# Minibinder variants against UPF0122 protein PSTEL_16630

An arginine stood amid leucines and aromatic rings at the largely helical binding site of the target, UPF0122 protein PSTEL_16630 from Paenibacillus. A 94-residue minibinder lay against this surface with two helices.

Target sequence: MSQGNRLEKTNRINLLFAFYEPLLTDKQQTFLKYYFHDDFSLGEIAAEFEISRQAVYEHIKRAEQVLENYETKLGLLSKHETRTMYFGELRRIRNEAALPESYGQRLNEIVDSLENLE

Starting binder sequence: GIEELLEELFERLEIQQALLRELRRLAARFRRRQRAIRRVGRAIRRAGGGDPALRRERRELVAAAEEDEADIIRAVERKNRDNDELAAVIRALS

Backbone model:
């Protein structure tokens, strides 16, 4: 039960981090990476940064709150499923629709570009 | 007709592409400024914390990073609005 909540929180934070990492400070990125990506304990992080375990916890909580604030404002994670559906539909249109050849080539190019930019 | 829908689709996709390119440039600049802020922060600590030129330099870098952040937020907001319009066009083509 509490293990399931921790796993769900970790998954959510990792997804938010993937979208919002460019907007975080280096310190925020570092604490989230150690804790959620690399699975360091609070004690191990505290030793690395020479601060208390409680201070590490507070840094992590603040970084989590920053991610949630960006998600509240920008909604990139909540729109992720919709975006994945759009690329799926564009691939289907590209592969299955009888488009004029110039449109088909143009669609291929821009879908490929968008996938590389994401 | 279908031709008008395809033209709108490409317009929306081109806007998405332009916004993503801008976001990547802004994110890269923001990260460079964050690294510079850390570098100046270390120099302030080595100097004992009281050097007014270093503190001014840090404040200028922070202000520039805040501008980058604001530009990123605006670009994402434009991207989200265009995404809603793109969704409508894709539904019409389906």

All structures were computed, and every effect on binding was a prediction drawn from the modelled interface rather than a measurement. Each variant was made from, and compared with, the baseline, meaning the best design up to that point. All substitutions were in the binder.

## 1. N80L

Binder N80, on helix 2, hydrogen-bonded to the backbone of target L74 and rested against target K79. Should the binder carry N80L, its affinity was predicted to fall sharply. No reliable pose emerged, and the baseline stood. A leucine side chain cannot form hydrogen bonds, so the substitution probably removed an anchor to the target's backbone.

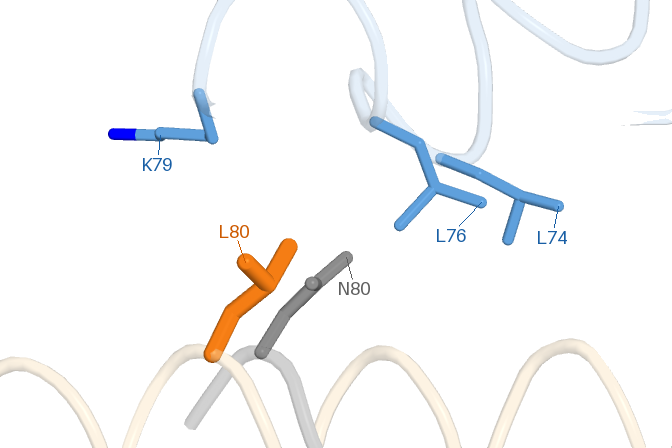
N80L near target L74, L76 and K79, with the old side chain in gray, the new one in orange and target residues in blue. The close-ups each come from a single predicted structure, whose polar contacts are dashed; the discussion ignores those that don't recur across predictions.

## 2. L13I

On helix 1, binder L13 nestled among target L90, I110 and L114. The predicted verdict on L13I was worsened binding, and it was dropped. The variant could not be placed with confidence. Isoleucine is equally hydrophobic but branches closer to the backbone, which suggested that shape mattered in this patch.

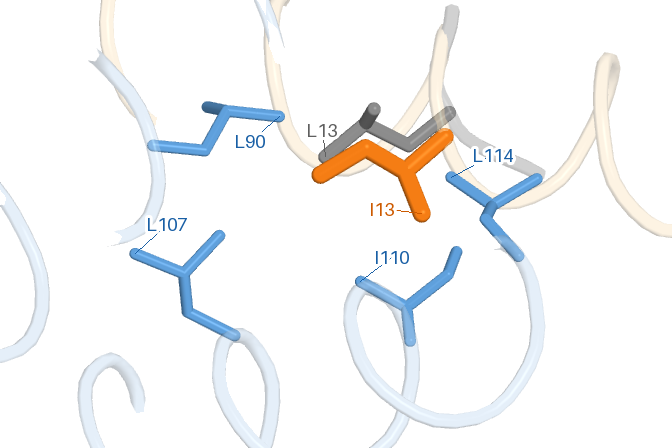
L13I, overlaid on the baseline pose, with target L90, L107, I110 and L114.

## 3. R31T and I73W

Binder R31 on helix 1 hydrogen-bonded to target Q29, while I73 on helix 2 only grazed target Y70, K73 and L74. With R31T and I73W, the binder was expected to bind less tightly. Its position was uncertain, and neither substitution was kept. Threonine may have lacked the reach, or tryptophan may have crowded the interface.

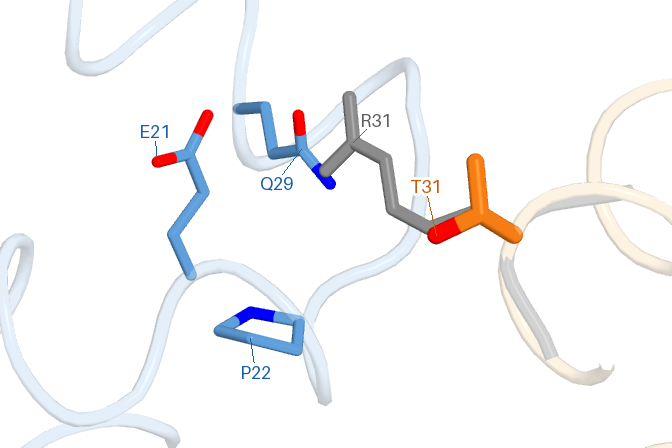
R31T, overlaid on the baseline pose, with target E21, P22 and Q29.

## 4. E7Q and E69Q

Binder E7 on helix 1 brushed target Y103, and E69 on helix 2 hydrogen-bonded to target Y70. The computed effect of E7Q with E69Q was unfavorable for binding, so the baseline remained. Both substitutions removed negative charge while preserving size, but there was no dependable pose to explain the decline.

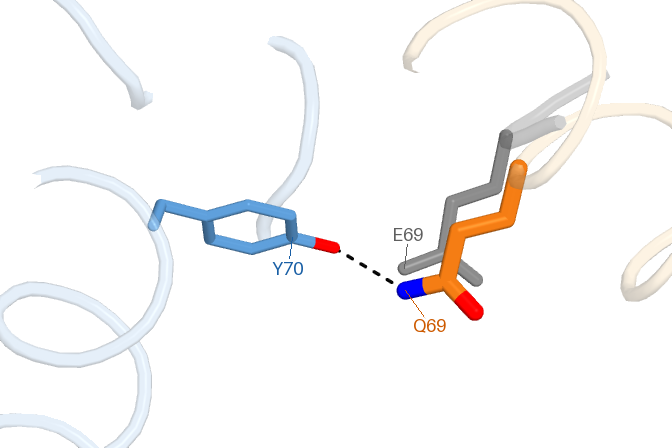
E69Q beside target Y70.

## 5. F10L and I90F

Binder F10 on helix 1 lay against target Y103, R106, L107 and I110. Binder I90 on helix 2 met target Y86, E89 and L90. The computational call on F10L with I90F was worse binding, and the pair was discarded. No convincing complex formed. Leucine may have underfilled one site, or phenylalanine overfilled the other.

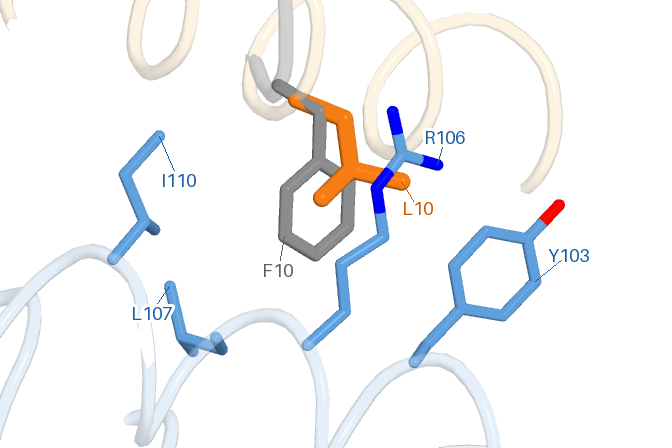
F10L, overlaid on the baseline pose, with target Y103, R106, L107 and I110.

## 6. V76I

Binder V76, on helix 2, sat against target L74 and L76. Should the binder carry V76I, its affinity was predicted to hold steady. Isoleucine touched the same leucines, so its extra carbon apparently fitted without adding useful packing. The baseline kept valine.

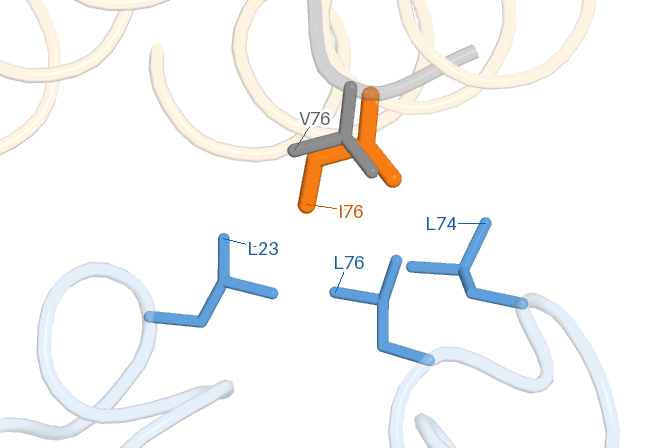
V76I among target L23, L74 and L76.

## 7. Q34A and N80D

Binder Q34 on helix 1 lightly touched target L24 and T25, while binder N80 bonded to the backbone of target L74 and leaned on target K79. The predicted verdict on Q34A with N80D was weaker binding. The pose was unresolved, and neither was retained. Aspartate resembles asparagine in shape but cannot donate a hydrogen bond to a backbone carbonyl, a plausible cause, although Q34A may have contributed.

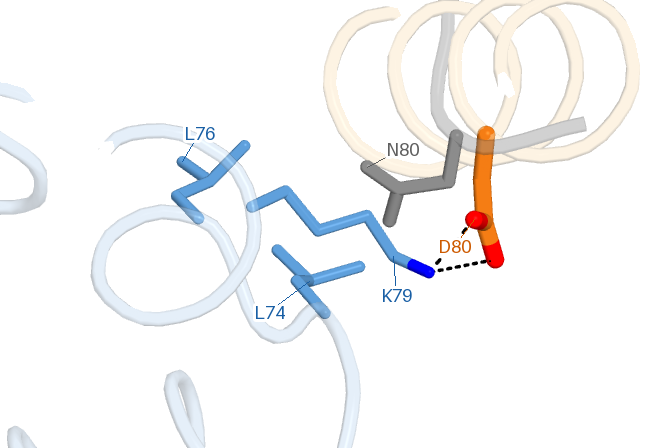
N80D beside target L74, L76 and K79.

## 8. R21E and E69L

Binder R21 on helix 1 lay along target L117, and E69 on helix 2 hydrogen-bonded to target Y70. With R21E and E69L, the binder was expected to bind far less tightly, leaving the baseline unchanged. Without a trustworthy pose, the charge reversal could not be weighed against the loss of a hydrogen-bonding group.

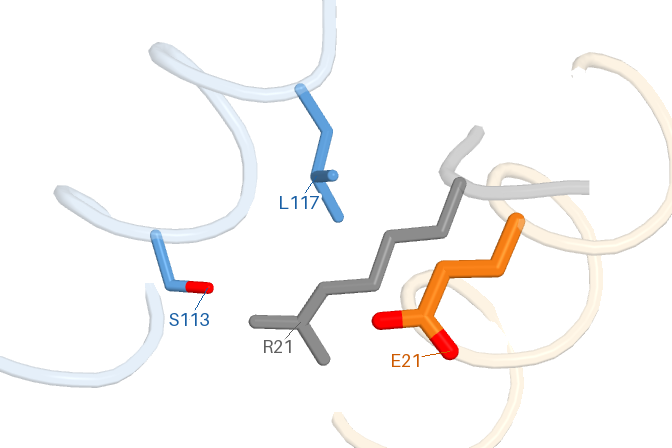
R21E near target S113 and L117.

## 9. A18E

Binder A18, on helix 1, had no consistent contact with the target. The computed effect of A18E was neutral for binding, and it was not adopted. Glutamate found no partner either, although neighboring binder Q17 gained packing against target L114 and L117. The position probably faced solvent, where a charge is easily tolerated.

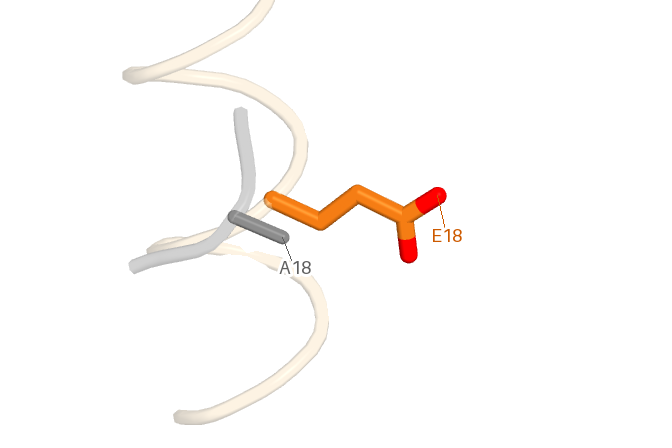
A18E, with no target residue close enough to be drawn.

## 10. Q16M and L20S

On helix 1, binder Q16 scarcely reached target L114, and binder L20 rested on target L117. The computational call on Q16M with L20S was better binding, and this variant became the baseline.

M16 packed against target R83 and L114, S20 still met target L117, and binder I73 gained contact with target L74. Methionine's flexible, nonpolar chain plausibly suited both a leucine and the hydrocarbon stem of an arginine, but neither substitution was tested alone.

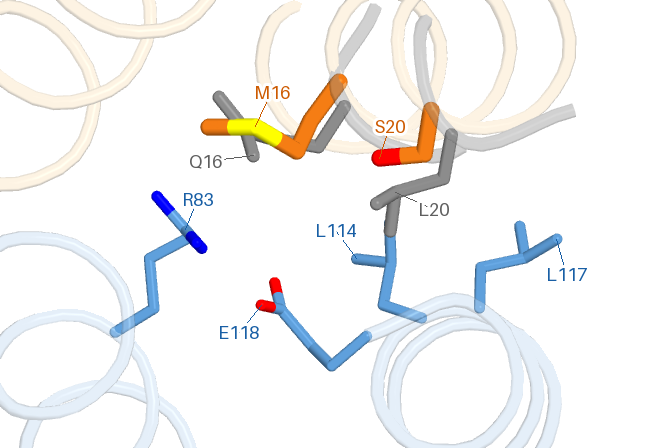
L20S and Q16M with target R83, L114, L117 and E118.

## 11. K79R

Binder K79, on helix 2, formed a salt bridge with target E118 and sat near the like charge of target R83. Should the binder carry K79R, its affinity was predicted to rise greatly. The substitution joined the baseline.

R79 lacked the salt bridge but packed against target R83. Elsewhere, binder E7 and N83 gained hydrogen bonds to target Y103 and T82 respectively, and binder L86 met target Y86. The flat guanidinium groups of arginines can stack despite their shared charge, which may have helped seat the helices.

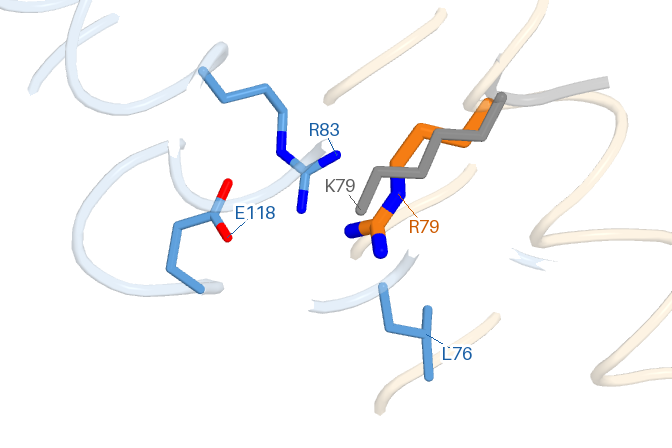
K79R with target L76, R83 and E118.

## 12. Q17L

Binder Q17, on helix 1, touched target I110 and hydrogen-bonded to target S113. The predicted verdict on Q17L was worsened binding, so glutamine stayed. Leucine lay against target S113 and L114 without the hydrogen bond. Binder L13, R79 and N83 also lost their respective contacts with target L114, R83 and T82, suggesting that the polar link had helped align the wider interface.

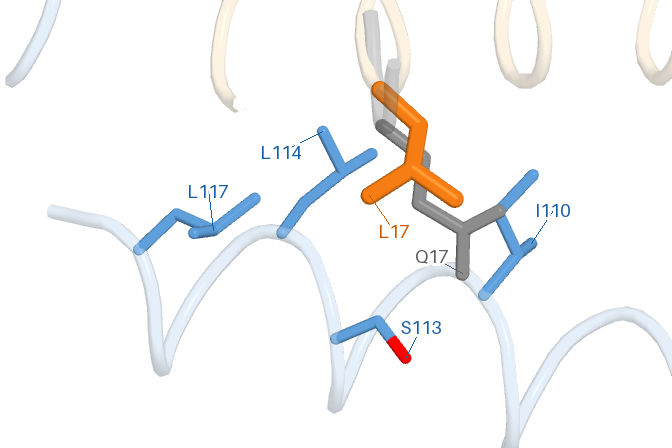
Q17L with target I110, S113, L114 and L117.

## 13. R31Y and N80E

In this baseline, binder R31 rested on target P22, and binder N80 still engaged target K79 and the L74 backbone. With R31Y and N80E, the binder was expected to bind less tightly, and both were set aside.

Y31 hydrogen-bonded to the backbone of target F19 and packed against target P22 and L23. E80 still touched target K79 but lost the backbone bond, and among other shifts, binder R38 lost its salt bridge to target D26. These losses may have outweighed the tyrosine's new contacts.

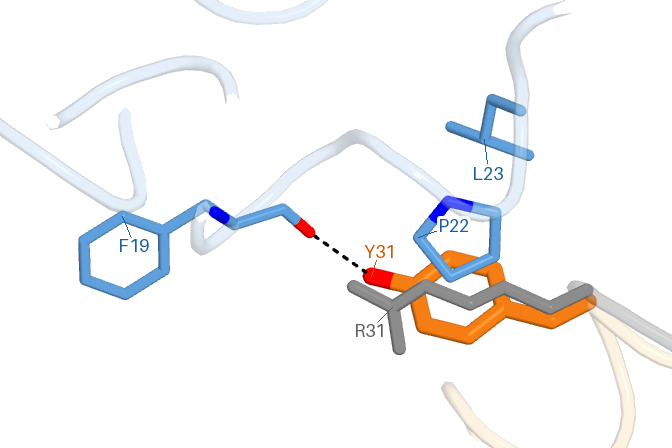
R31Y with target F19, P22 and L23, the old binder overlaid on the new pose.

## 14. S20V and D84H

Binder S20 on helix 1 touched target L117, and D84 on helix 2 formed a salt bridge with target K79. The computed effect of S20V with D84H was strongly unfavorable for binding. No credible pose resulted, and the baseline held. Histidine, being mostly uncharged, probably could not replace the salt bridge, though valine's branching might also have strained helix 1.

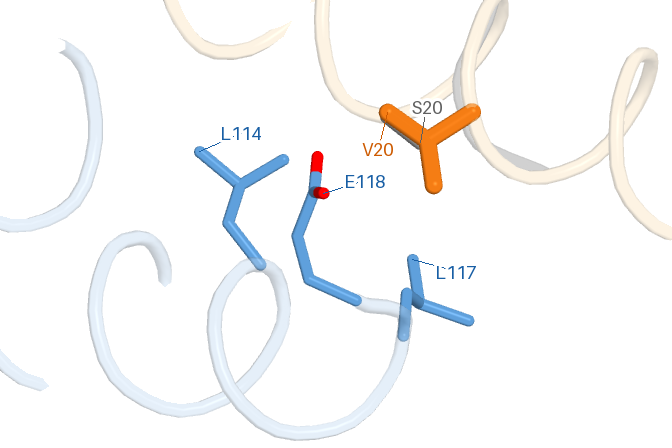
S20V near target L114, L117 and E118.

## 15. R38Y and N80Y

Binder R38 on helix 1 formed a salt bridge with target D26, while binder N80 engaged target K79 and the L74 backbone. The computational call on R38Y with N80Y was much worse binding, and neither was carried forward.

Y38 made no lasting target contact, and Y80 met target K79 without the backbone bond. Binder R31 and R35 took over pairing with target D26, but some packing against target P22, L23 and R83 disappeared. Every variant that replaced N80 had fared worse, pointing to its amide, although only N80L isolated the position.

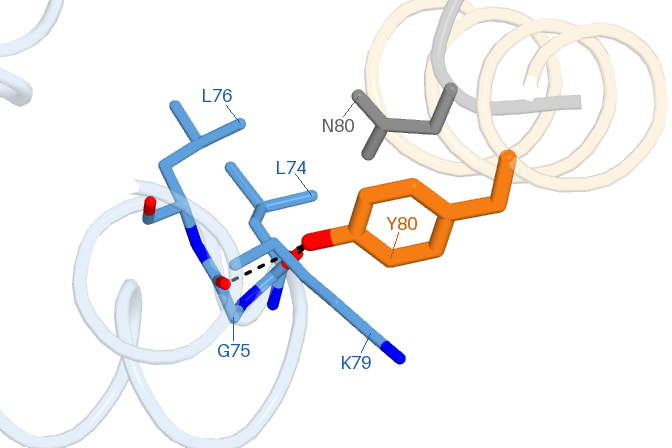
N80Y with target L74, G75, L76 and K79.

## 16. E7F and F10Y

On helix 1, binder E7 hydrogen-bonded to target Y103, and binder F10 sat among target Y103, R106, L107 and I110. Should the binder carry E7F and F10Y, its affinity was predicted to fall steeply. The pair gave no reliable pose and was dropped. Phenylalanine could not keep E7's hydrogen bond, and tyrosine's hydroxyl may have been costly to bury.

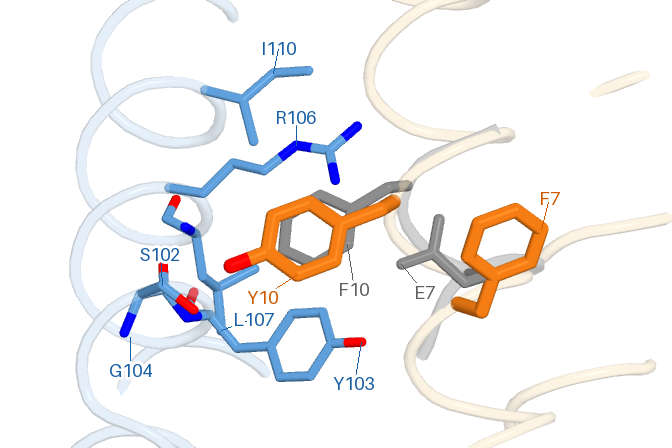
F10Y and E7F, overlaid on the baseline pose, with target S102, Y103, G104, R106, L107 and I110.

## 17. E69V and A87G

On helix 2, binder E69 now lay against target L23, and binder A87 against target Y86. The predicted verdict on E69V with A87G was improved binding, and both entered the baseline.

The smaller residues only skimmed those partners. Binder M16 gained packing with target F87, binder I73 met target K73, and binder Q34 hydrogen-bonded to the backbone of target P22, while binder N83 lost its bond to target T82. Less bulk may have let the helices resettle, but the local contacts did not explain the gain or single out either substitution.

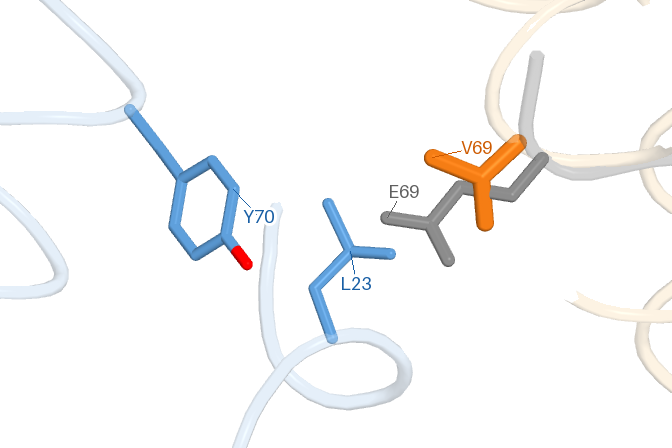
E69V near target L23 and Y70.

## 18. E14R

Binder E14, on helix 1, formed a salt bridge with target R106 and touched target I110. With E14R, the binder was expected to bind about as tightly, and glutamate was retained. Arginine lost the bridge and hardly reached target I110, while binder I73 parted from target K73. The salt bridge apparently contributed little, as is common for ion pairs exposed to water.

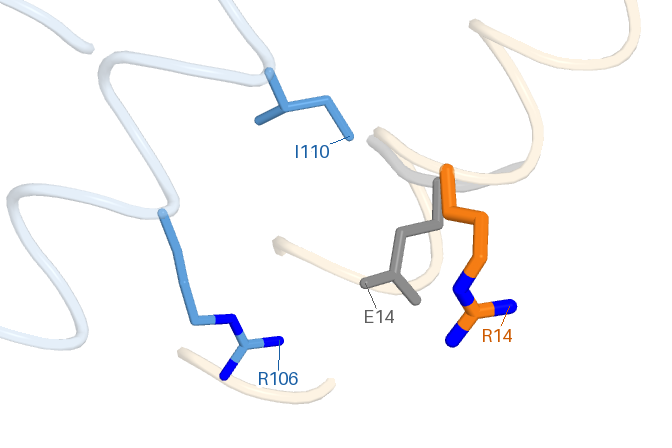
E14R beside target R106 and I110.

## 19. R79Q

Binder R79, on helix 2, lay against target R83 despite their like charges. The computed effect of R79Q was strongly unfavorable for binding, so arginine stayed. Glutamine hydrogen-bonded to target R83, and binder I73 lost contact with target K73. Since arginine far outranked both positive lysine and neutral glutamine, its broad packing surface probably mattered more than charge.

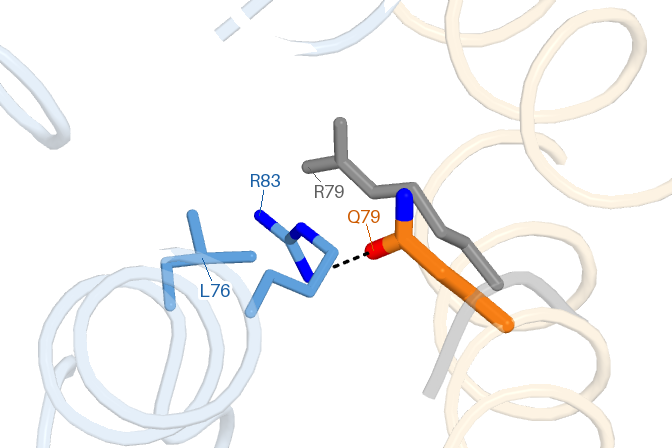
R79Q beside target L76 and R83.

## The best design and what the target favored

The best design was variant 17, which carried Q16M, L20S, E69V, K79R and A87G. It was predicted to bind far better than the start, and its interface was modelled with confidence.

Final binder sequence: GIEELLEELFERLEIMQALSRELRRLAARFRRRQRAIRRVGRAIRRAGGGDPALRRERRELVAAAEEDVADIIRAVERRNRDNDELGAVIRALS

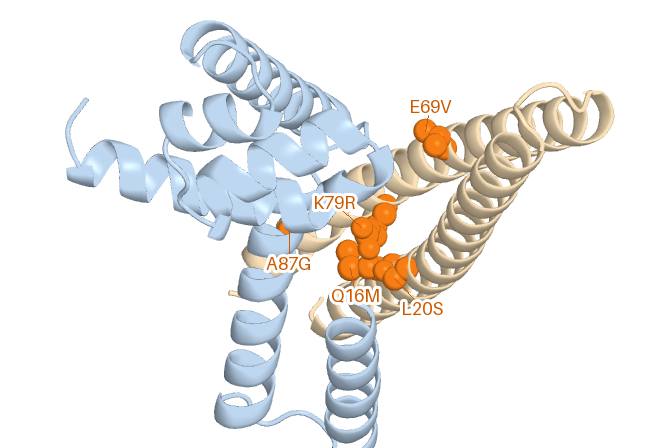
The whole final complex, with the target in pale blue, the binder in pale orange and side chains that differ from the start as orange spheres.

On binder helix 1, the predictions favored nonpolar side chains fitted to the target surface around L90, L107, I110 and L114. These were phenylalanine at position 10, leucine rather than isoleucine at 13, and methionine at 16, which arrived together with serine at 20. Beside them, glutamine at 17 supplied a hydrogen bond to target S113.

On binder helix 2, the clearest preferences were arginine at 79, against target R83, and asparagine at 80, bonded to the backbone of target L74. Valine and isoleucine served about equally at 76. Support for aspartate at 84, isoleucine at 90, and the smaller valine and glycine at 69 and 87 came only from paired substitutions.

The predictions argued against replacing the amides of binder Q17 and N80, and against removing binder R79 merely because it faced another arginine. Changing the charge at binder position 14 or 18 made little computed difference.